# Side-chain replacements in a minibinder against an SCP2 domain

The starting design was an 86-residue helical minibinder that laid its third helix across a largely helical surface of an SCP2 domain-containing protein from saccharomyceta. All structures were computed rather than measured, so every effect on binding is a prediction.

Target sequence: MPLADNDFPASKIFDVIDQGLKADPALVKKTIKSTNALVVFKLVNASKKTEAWHLDLKKTGAVGKGDKEGADITLTLSDENFANLVSGKANAQKLFMSGKLKVKGNVMKAASIENVLKAAKAKL

Starting binder sequence: MKISEVMIKFFAENYAGEILEKYAKMSDEELFKLFLRFKKDMKKELKKNGFKRKFTDLEWRGLFFALSAYLKDGEDYNLSELEKNQ

Backbone model:
Amino acid sequence: MPLADNDFPASKIFDVIDQGLKADPALVKKTIKSTNALVVFKLVNASKKTEAWHLDLKKTGAVGKGDKEGADITLTLSDENFANLVSGKANAQKLFMSGKLKVKGNVMKAASIENVLKAAKAKL
Amino acid sequence: MKISEVMIKFFAENYAGEILEKYAKMSDEELFKLFLRFKKDMKKELKKNGFKRKFTDLEWRGLFFALSAYLKDGEDYNLSELEKNQ
Repeated sequence: MPLADNDFPASKIFDVIDQGLKADPALVKKTIKSTNALVVFKLVNASKKTEAWHLDLKKTGAVGKGDKEGADITLTLSDENFANLVSGKANAQKLFMSGKLKVKGNVMKAASIENVLKAAKAKL
Repeated sequence: MKISEVMIKFFAENYAGEILEKYAKMSDEELFKLFLRFKKDMKKELKKNGFKRKFTDLEWRGLFFALSAYLKDGEDYNLSELEKNQ
């Protein structure tokens, strides 16, 4: 079942990440080593709907829809700002400092998470 | 003194103005130069205080973000967990 949600256009990146990790076990091991975090993204769309996706970059490399208990870091931002983050038009620290990104947990993981998003975007 | 406390104190004393007042307006090139200066300065400060721990470039980027976030809203963002890695 695809992870992309039509109400959140930028969420298509989660299918790309999922497919890339499933196709490449060595990439899973490398990504887990560099990130070592259970990550949740919470996106808010133009209609003020909220949906979540999780990336297990700590143990399994699994990508799924929904919130996940025990997340090391939760990133909350608009779908539009998430698209900008994925495309490289914005970065997480700038979004945070301007109040457009809320972070709960281990913010030190944000840079490695950005790298995962950029690598996935390059495959689009 | 713990490594996280040394980092927070040094960062607050030397970087607060740039982070709190200028960061959001800086170009990507200016931000990268600020990061490189931070990395150099913090490596020196940690060595001065007897810490021999080494960080990857990715970890330095994360530390820069976490320390900046701490200055902005006072939340630890798990900086205190640095003590667990040595």

At the center, binder Phe65 sat among target Ala92, Gln93, Phe96, Val107 and Ala110. On one flank, binder Tyr23 and Ser68 hydrogen-bonded to target Gln93. On the other, a binder loop carrying Tyr77 and Asn78 met target Phe96, Val103, Asn106 and Val107. Each round made one replacement in the parent sequence, the best binder up to that point, which changed only where stated.

## 1. Phenylalanine 65 to threonine

Binder Phe65, in helix 3, contacted target Ala92, Gln93, Phe96, Val107 and Ala110. Following its replacement by threonine, the design was predicted to bind far less tightly. No reliable pose emerged, probably because a small polar side chain could not fill the space left by the ring.

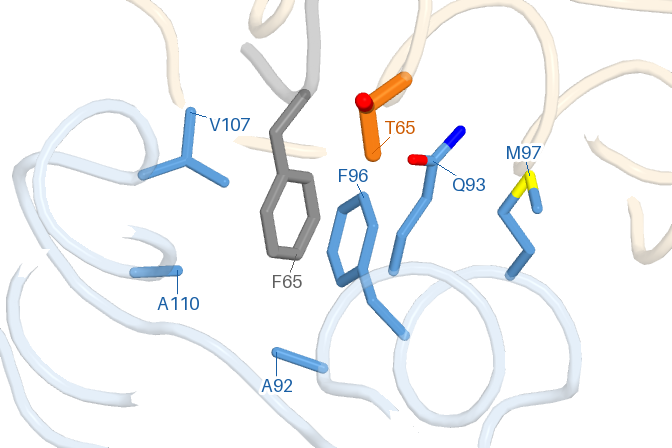
Phenylalanine 65 (gray) to threonine (orange), with target residues including Gln93, Phe96 and Val107 in blue. Throughout, dashed lines are the polar contacts of just the one model drawn; the text counts only contacts that most of the models share.

## 2. Leucine 63 to isoleucine

Binder Leu63, in helix 3, rested against target Met108. With isoleucine in place, predicted binding was stronger than for the parent sequence. Ile63 only grazed Met108, so the contacts did not explain the gain. The replacement was carried forward.

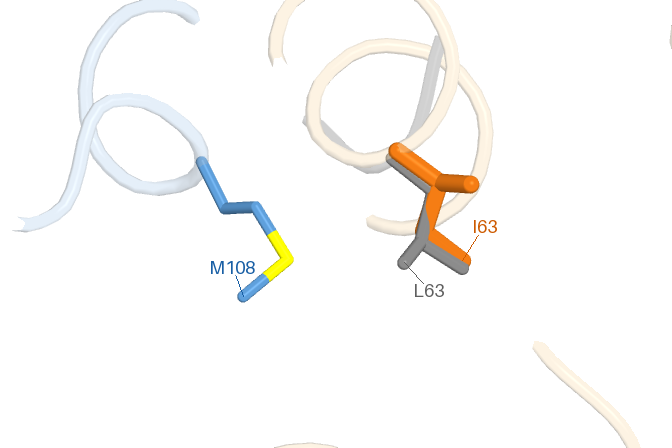
Leucine 63 to isoleucine, beside target Met108.

## 3. Phenylalanine 65 to threonine

In the Ile63 binder, Phe65 still occupied its site around target Phe96 and Val107. In silico, threonine again lowered affinity sharply. The variant could not be placed with confidence, suggesting that the new parent sequence also depended on the ring.

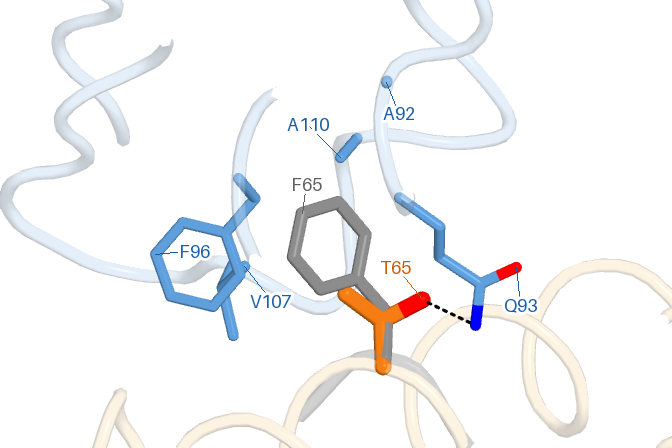
Phenylalanine 65 to threonine, with target Ala92, Gln93, Phe96, Val107 and Ala110.

## 4. Lysine 72 to methionine

Binder Lys72, in helix 3, lay against target Phe96 and Met97. The binder with methionine was predicted to underperform the parent sequence. Met72 kept both partners, so the contacts offered no cause. Lysine may suit an edge position, where its carbon chain can pack while its charged tip stays in water.

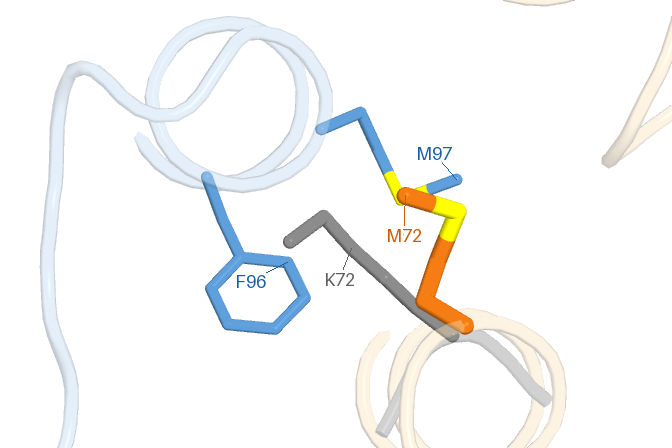
Lysine 72 to methionine, near target Phe96 and Met97.

## 5. Asparagine 78 to glycine

Binder Asn78, in the loop after helix 3, leaned on target Asn106. For glycine, the computed verdict was far better binding. Gly78 only brushed target Gly105, Asn106 and Met108, but binder Tyr77 gained a backbone-to-backbone hydrogen bond with target Val107. Glycine's small size and flexibility probably let the two main chains approach. The replacement was kept.

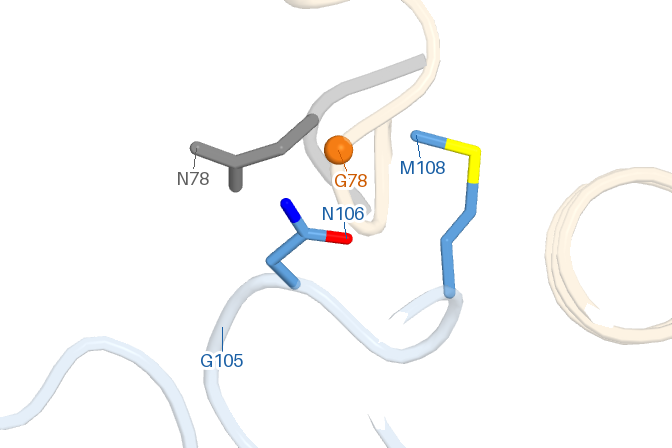
Asparagine 78 to glycine, with target Gly105, Asn106 and Met108.

## 6. Leucine 79 to phenylalanine

Binder Leu79, in helix 4, made marginal contact with target Met108. The model suggested that phenylalanine left affinity lower than before. Phe79 packed more fully against Met108, which did not account for the decline; the ring may have been awkward to accommodate beside the loop.

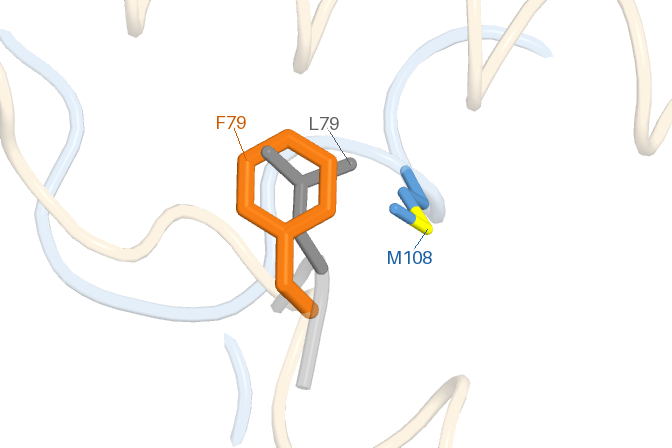
Leucine 79 to phenylalanine, beside target Met108.

## 7. Glutamate 5 to lysine

Binder Glu5, in helix 1, had no persistent contact with the target. Following replacement by lysine, the design was expected to bind about as tightly as the parent sequence. Lys5 also stayed off the interface, presumably why reversing the charge mattered little.

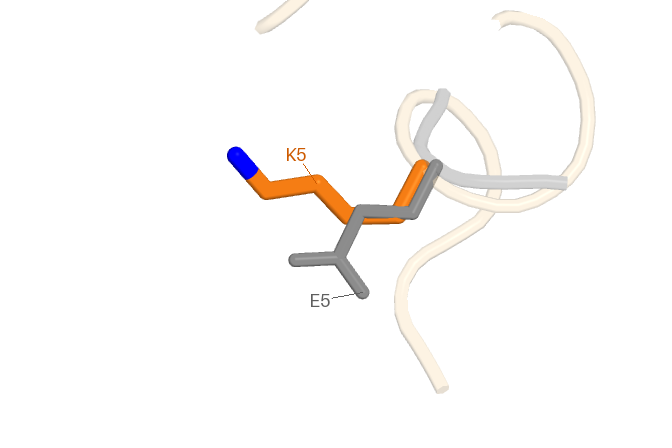
Glutamate 5 to lysine, with no target residue near enough to show.

## 8. Phenylalanine 65 to glutamine

Binder Phe65 filled the mostly nonpolar site bordered by target Phe96, Val107 and Ala110. With glutamine in place, predicted binding was far weaker than for the parent sequence. No dependable pose was found, consistent with the cost of burying a polar amide among hydrophobic groups.

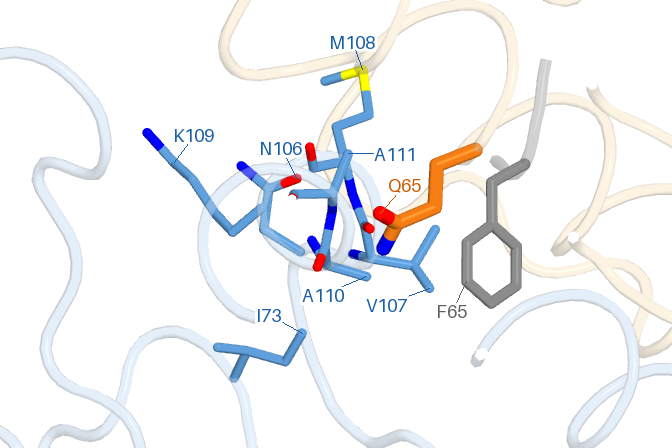
Phenylalanine 65 to glutamine, overlaid on the parent sequence's pose, with target residues including Val107, Met108 and Ala110.

## 9. Phenylalanine 65 to leucine

The ring of binder Phe65 spanned the site from target Ala92 to Ala110. In silico, leucine lowered affinity greatly. Leu65 reached only target Gln93 and Val107. Binder Ser68 traded its hydrogen bond to Gln93 for contact with target Met97, and binder Lys72 left target Phe96. Hydrophobicity without the ring's size and shape appeared insufficient.

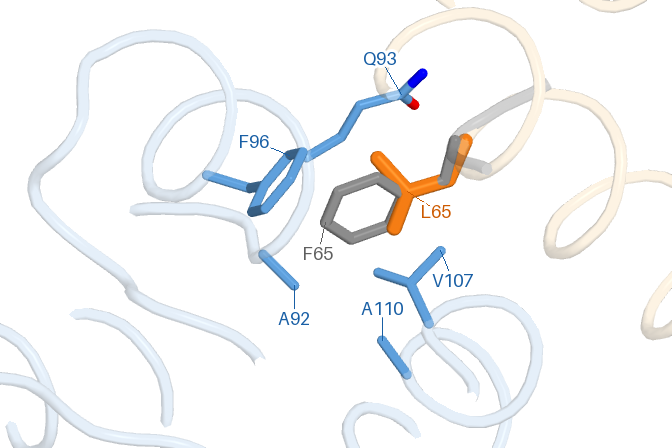
Phenylalanine 65 to leucine, among target Ala92, Gln93, Phe96, Val107 and Ala110.

## 10. Glycine 78 to isoleucine

Binder Gly78 skimmed target Gly105, Asn106 and Met108. The binder with isoleucine was predicted to fall far short of the parent sequence. Ile78 grazed only Met108, and binder Tyr77 lost its backbone bond to target Val107 and its packing with Phe96 and Val103. New contacts from binder Tyr77 to target Gly105 and binder Glu81 to target Asn106 did not compensate. The branched side chain probably displaced the loop.

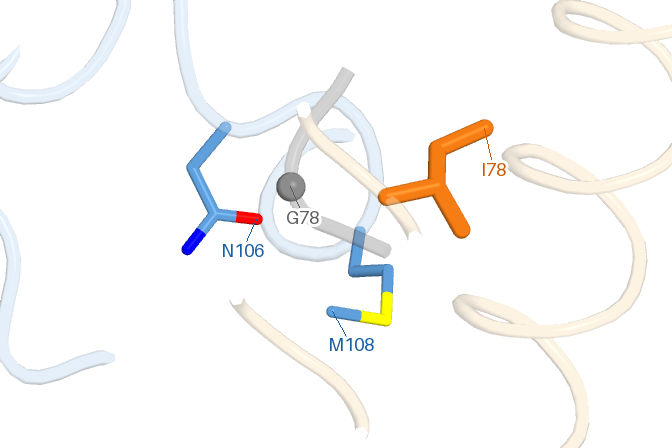
Glycine 78 to isoleucine, near target Asn106 and Met108.

## 11. Glycine 62 to leucine

Binder Gly62, in helix 3, lightly touched target Met108. The model suggested that leucine left affinity much lower. Leu62 pressed against target Met108, Ala110 and Ala111, and binder Ile63 also met Met108. However, binder Phe65 lost Ala110, and binder Ala66 and Leu82 lost Met108. The added bulk likely wedged closely fitted surfaces apart.

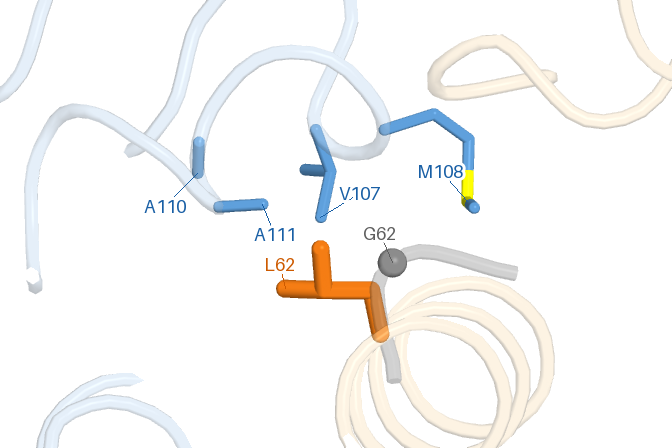
Glycine 62 to leucine, with target Val107, Met108, Ala110 and Ala111.

## 12. Leucine 31 to aspartate

Binder Leu31, in helix 2, lay against target Lys94. Following replacement by aspartate, the design was predicted to bind more tightly. Asp31 kept that contact and added a salt bridge, while the backbone of binder Ser27 gained a hydrogen bond to the same lysine. Complementary charge was the likely benefit, and Asp31 joined the parent sequence.

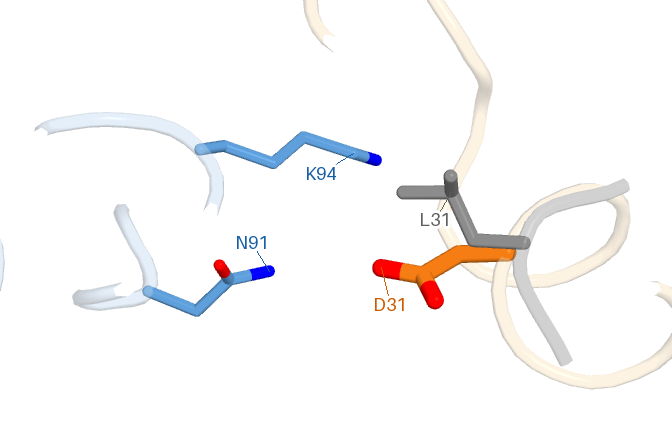
Leucine 31 to aspartate, near target Asn91 and Lys94.

## 13. Serine 68 to tryptophan

Binder Ser68, in helix 3, hydrogen-bonded to target Gln93. With tryptophan in place, modeled binding was weaker than for the parent sequence. Trp68 contacted target Met97 instead, and target Lys94 lost its packing with binder Tyr23, hydrogen bond with Ser27 and salt bridge with Asp31. The large ring may have pushed this flank away.

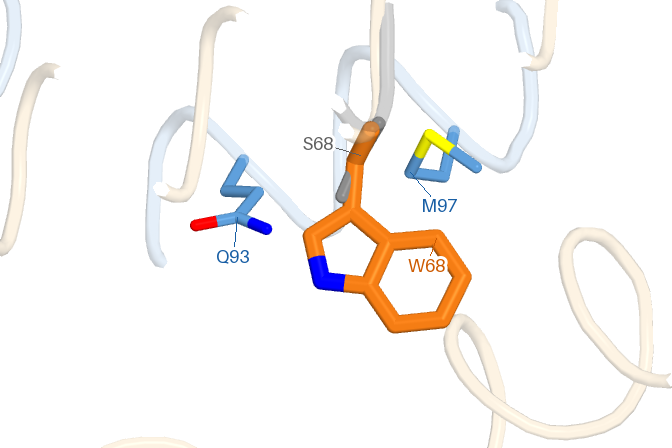
Serine 68 to tryptophan, with target Gln93 and Met97.

## 14. Tyrosine 77 to tryptophan

Binder Tyr77 nestled against target Phe96, Val103 and Val107, with a backbone bond to the last. In silico, tryptophan lowered affinity. Trp77 preserved all these interactions, leaving the loss unexplained by contacts.

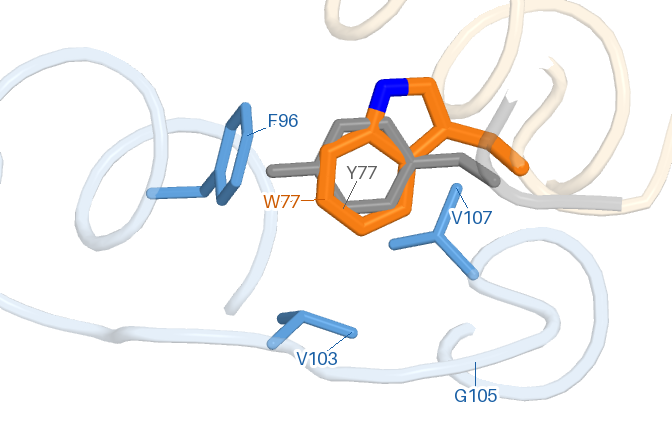
Tyrosine 77 to tryptophan, with target Phe96, Val103, Gly105 and Val107.

## 15. Phenylalanine 65 to isoleucine

Binder Phe65 still touched target Ala92, Gln93, Phe96, Val107 and Ala110. The binder with isoleucine was predicted to underperform the parent sequence. Ile65 contacted target Gln93, Val107 and Ala111, while binder Asp31 and Arg61 gained hydrogen bonds to target Asn91 and Gln93, respectively. Like leucine, it probably filled the site incompletely. The penalty was milder than leucine's, but the parent sequences differed.

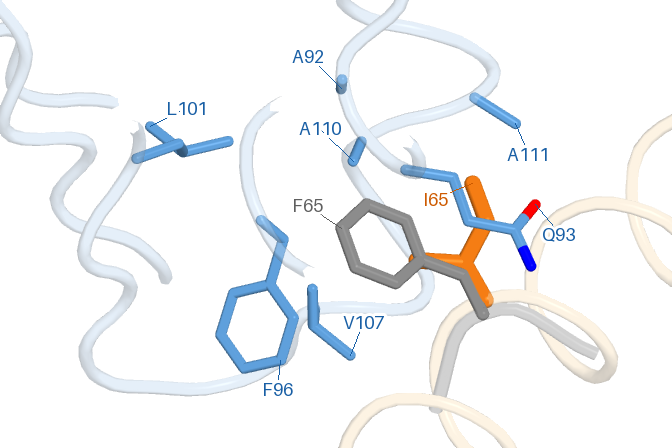
Phenylalanine 65 to isoleucine, with target residues including Gln93, Phe96, Val107 and Ala111.

## 16. Alanine 24 to leucine

Binder Ala24, in helix 1, scarcely reached target Lys94, Met97 and Ser98. For leucine, the computed verdict was no appreciable difference. Leu24 packed against all of them, and binder Arg61 bonded to target Gln93. Losses may have offset these gains: binder Tyr23 gave up its bond to Gln93, and Lys94 lost its bond with binder Ser27 and its packing with Asp31.

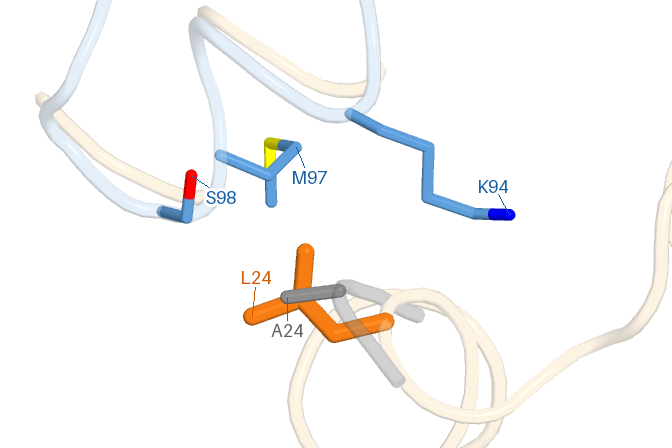
Alanine 24 to leucine, near target Lys94, Met97 and Ser98.

## 17. Tyrosine 77 to arginine

Binder Tyr77 covered target Phe96, Val103 and Val107. The model suggested that arginine left affinity about where it was. Arg77 kept that packing and the Val107 backbone bond, adding a hydrogen bond to the Val103 backbone. Binder Arg61 bonded to target Gln93 and binder Lys72 to the target Met97 backbone, while binder Leu58 and Arg61 left target Ser112 and Ala111, respectively. Arginine's long chain and flat tip plausibly stood in for the ring.

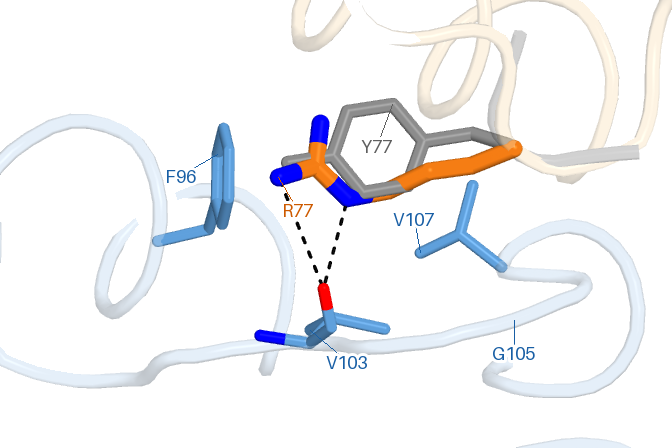
Tyrosine 77 to arginine, with target Phe96, Val103, Gly105 and Val107.

## 18. Tyrosine 23 to glutamine

Binder Tyr23, in helix 1, hydrogen-bonded to target Gln93 and lay across Gln93, Lys94 and Met97. Following replacement by glutamine, the design was expected to bind less tightly. Gln23 retained only the packing with Gln93 and Met97. Although binder Ala24 gained contact with target Ser98, binder Ser27 and Asp31 disengaged from Lys94, suggesting that the ring had helped position that lysine.

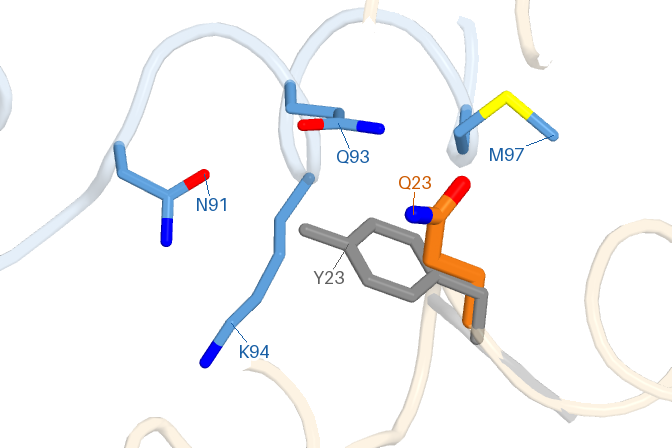
Tyrosine 23 to glutamine, with target Asn91, Gln93, Lys94 and Met97.

## 19. Phenylalanine 64 to histidine

Binder Phe64, in helix 3, rested on target Gln93. With histidine in place, predicted binding was about the same as for the parent sequence. His64 hydrogen-bonded to Gln93, while binder Tyr23 and Arg61 lost packing with target Met97 and Ala111, respectively. The polar bond may have balanced the lost packing.

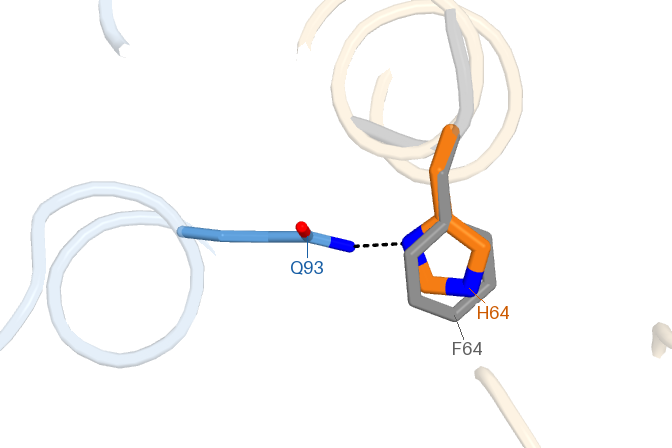
Phenylalanine 64 to histidine, beside target Gln93.

## The final design and the target's preferences

The best design combined leucine 63 to isoleucine, asparagine 78 to glycine and leucine 31 to aspartate. It was predicted to bind far better than the starting design, with a confidently modeled interface.

Final binder sequence: MKISEVMIKFFAENYAGEILEKYAKMSDEEDFKLFLRFKKDMKKELKKNGFKRKFTDLEWRGIFFALSAYLKDGEDYGLSELEKNQ

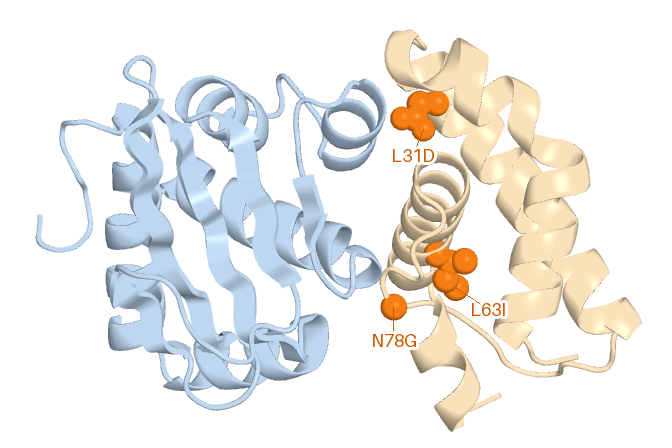
The final complex, with the target in pale blue, the binder in pale orange and side chains that differ from the start as orange spheres.

The predictions favored phenylalanine at binder position 65, filling the site around target Phe96 and Val107; every smaller or more polar replacement fared worse. They favored glycine at binder positions 62 and 78, where close approach appeared to preserve helix packing and permit the backbone bond to target Val107. Facing target Gln93 and Lys94, the preferred binder residues were an aromatic Tyr23, a small hydrogen-bonding Ser68 and an acidic Asp31.

Elsewhere on the binder, isoleucine was preferred to leucine at 63 and lysine to methionine at 72. Position 77 accepted tyrosine or arginine, and position 64 phenylalanine or histidine. The predictions argued against added bulk at 62, 68, 78 and 79, and against tryptophan at 77. More contact at a single residue was a poor guide to predicted affinity, since it could come at the expense of neighboring interactions.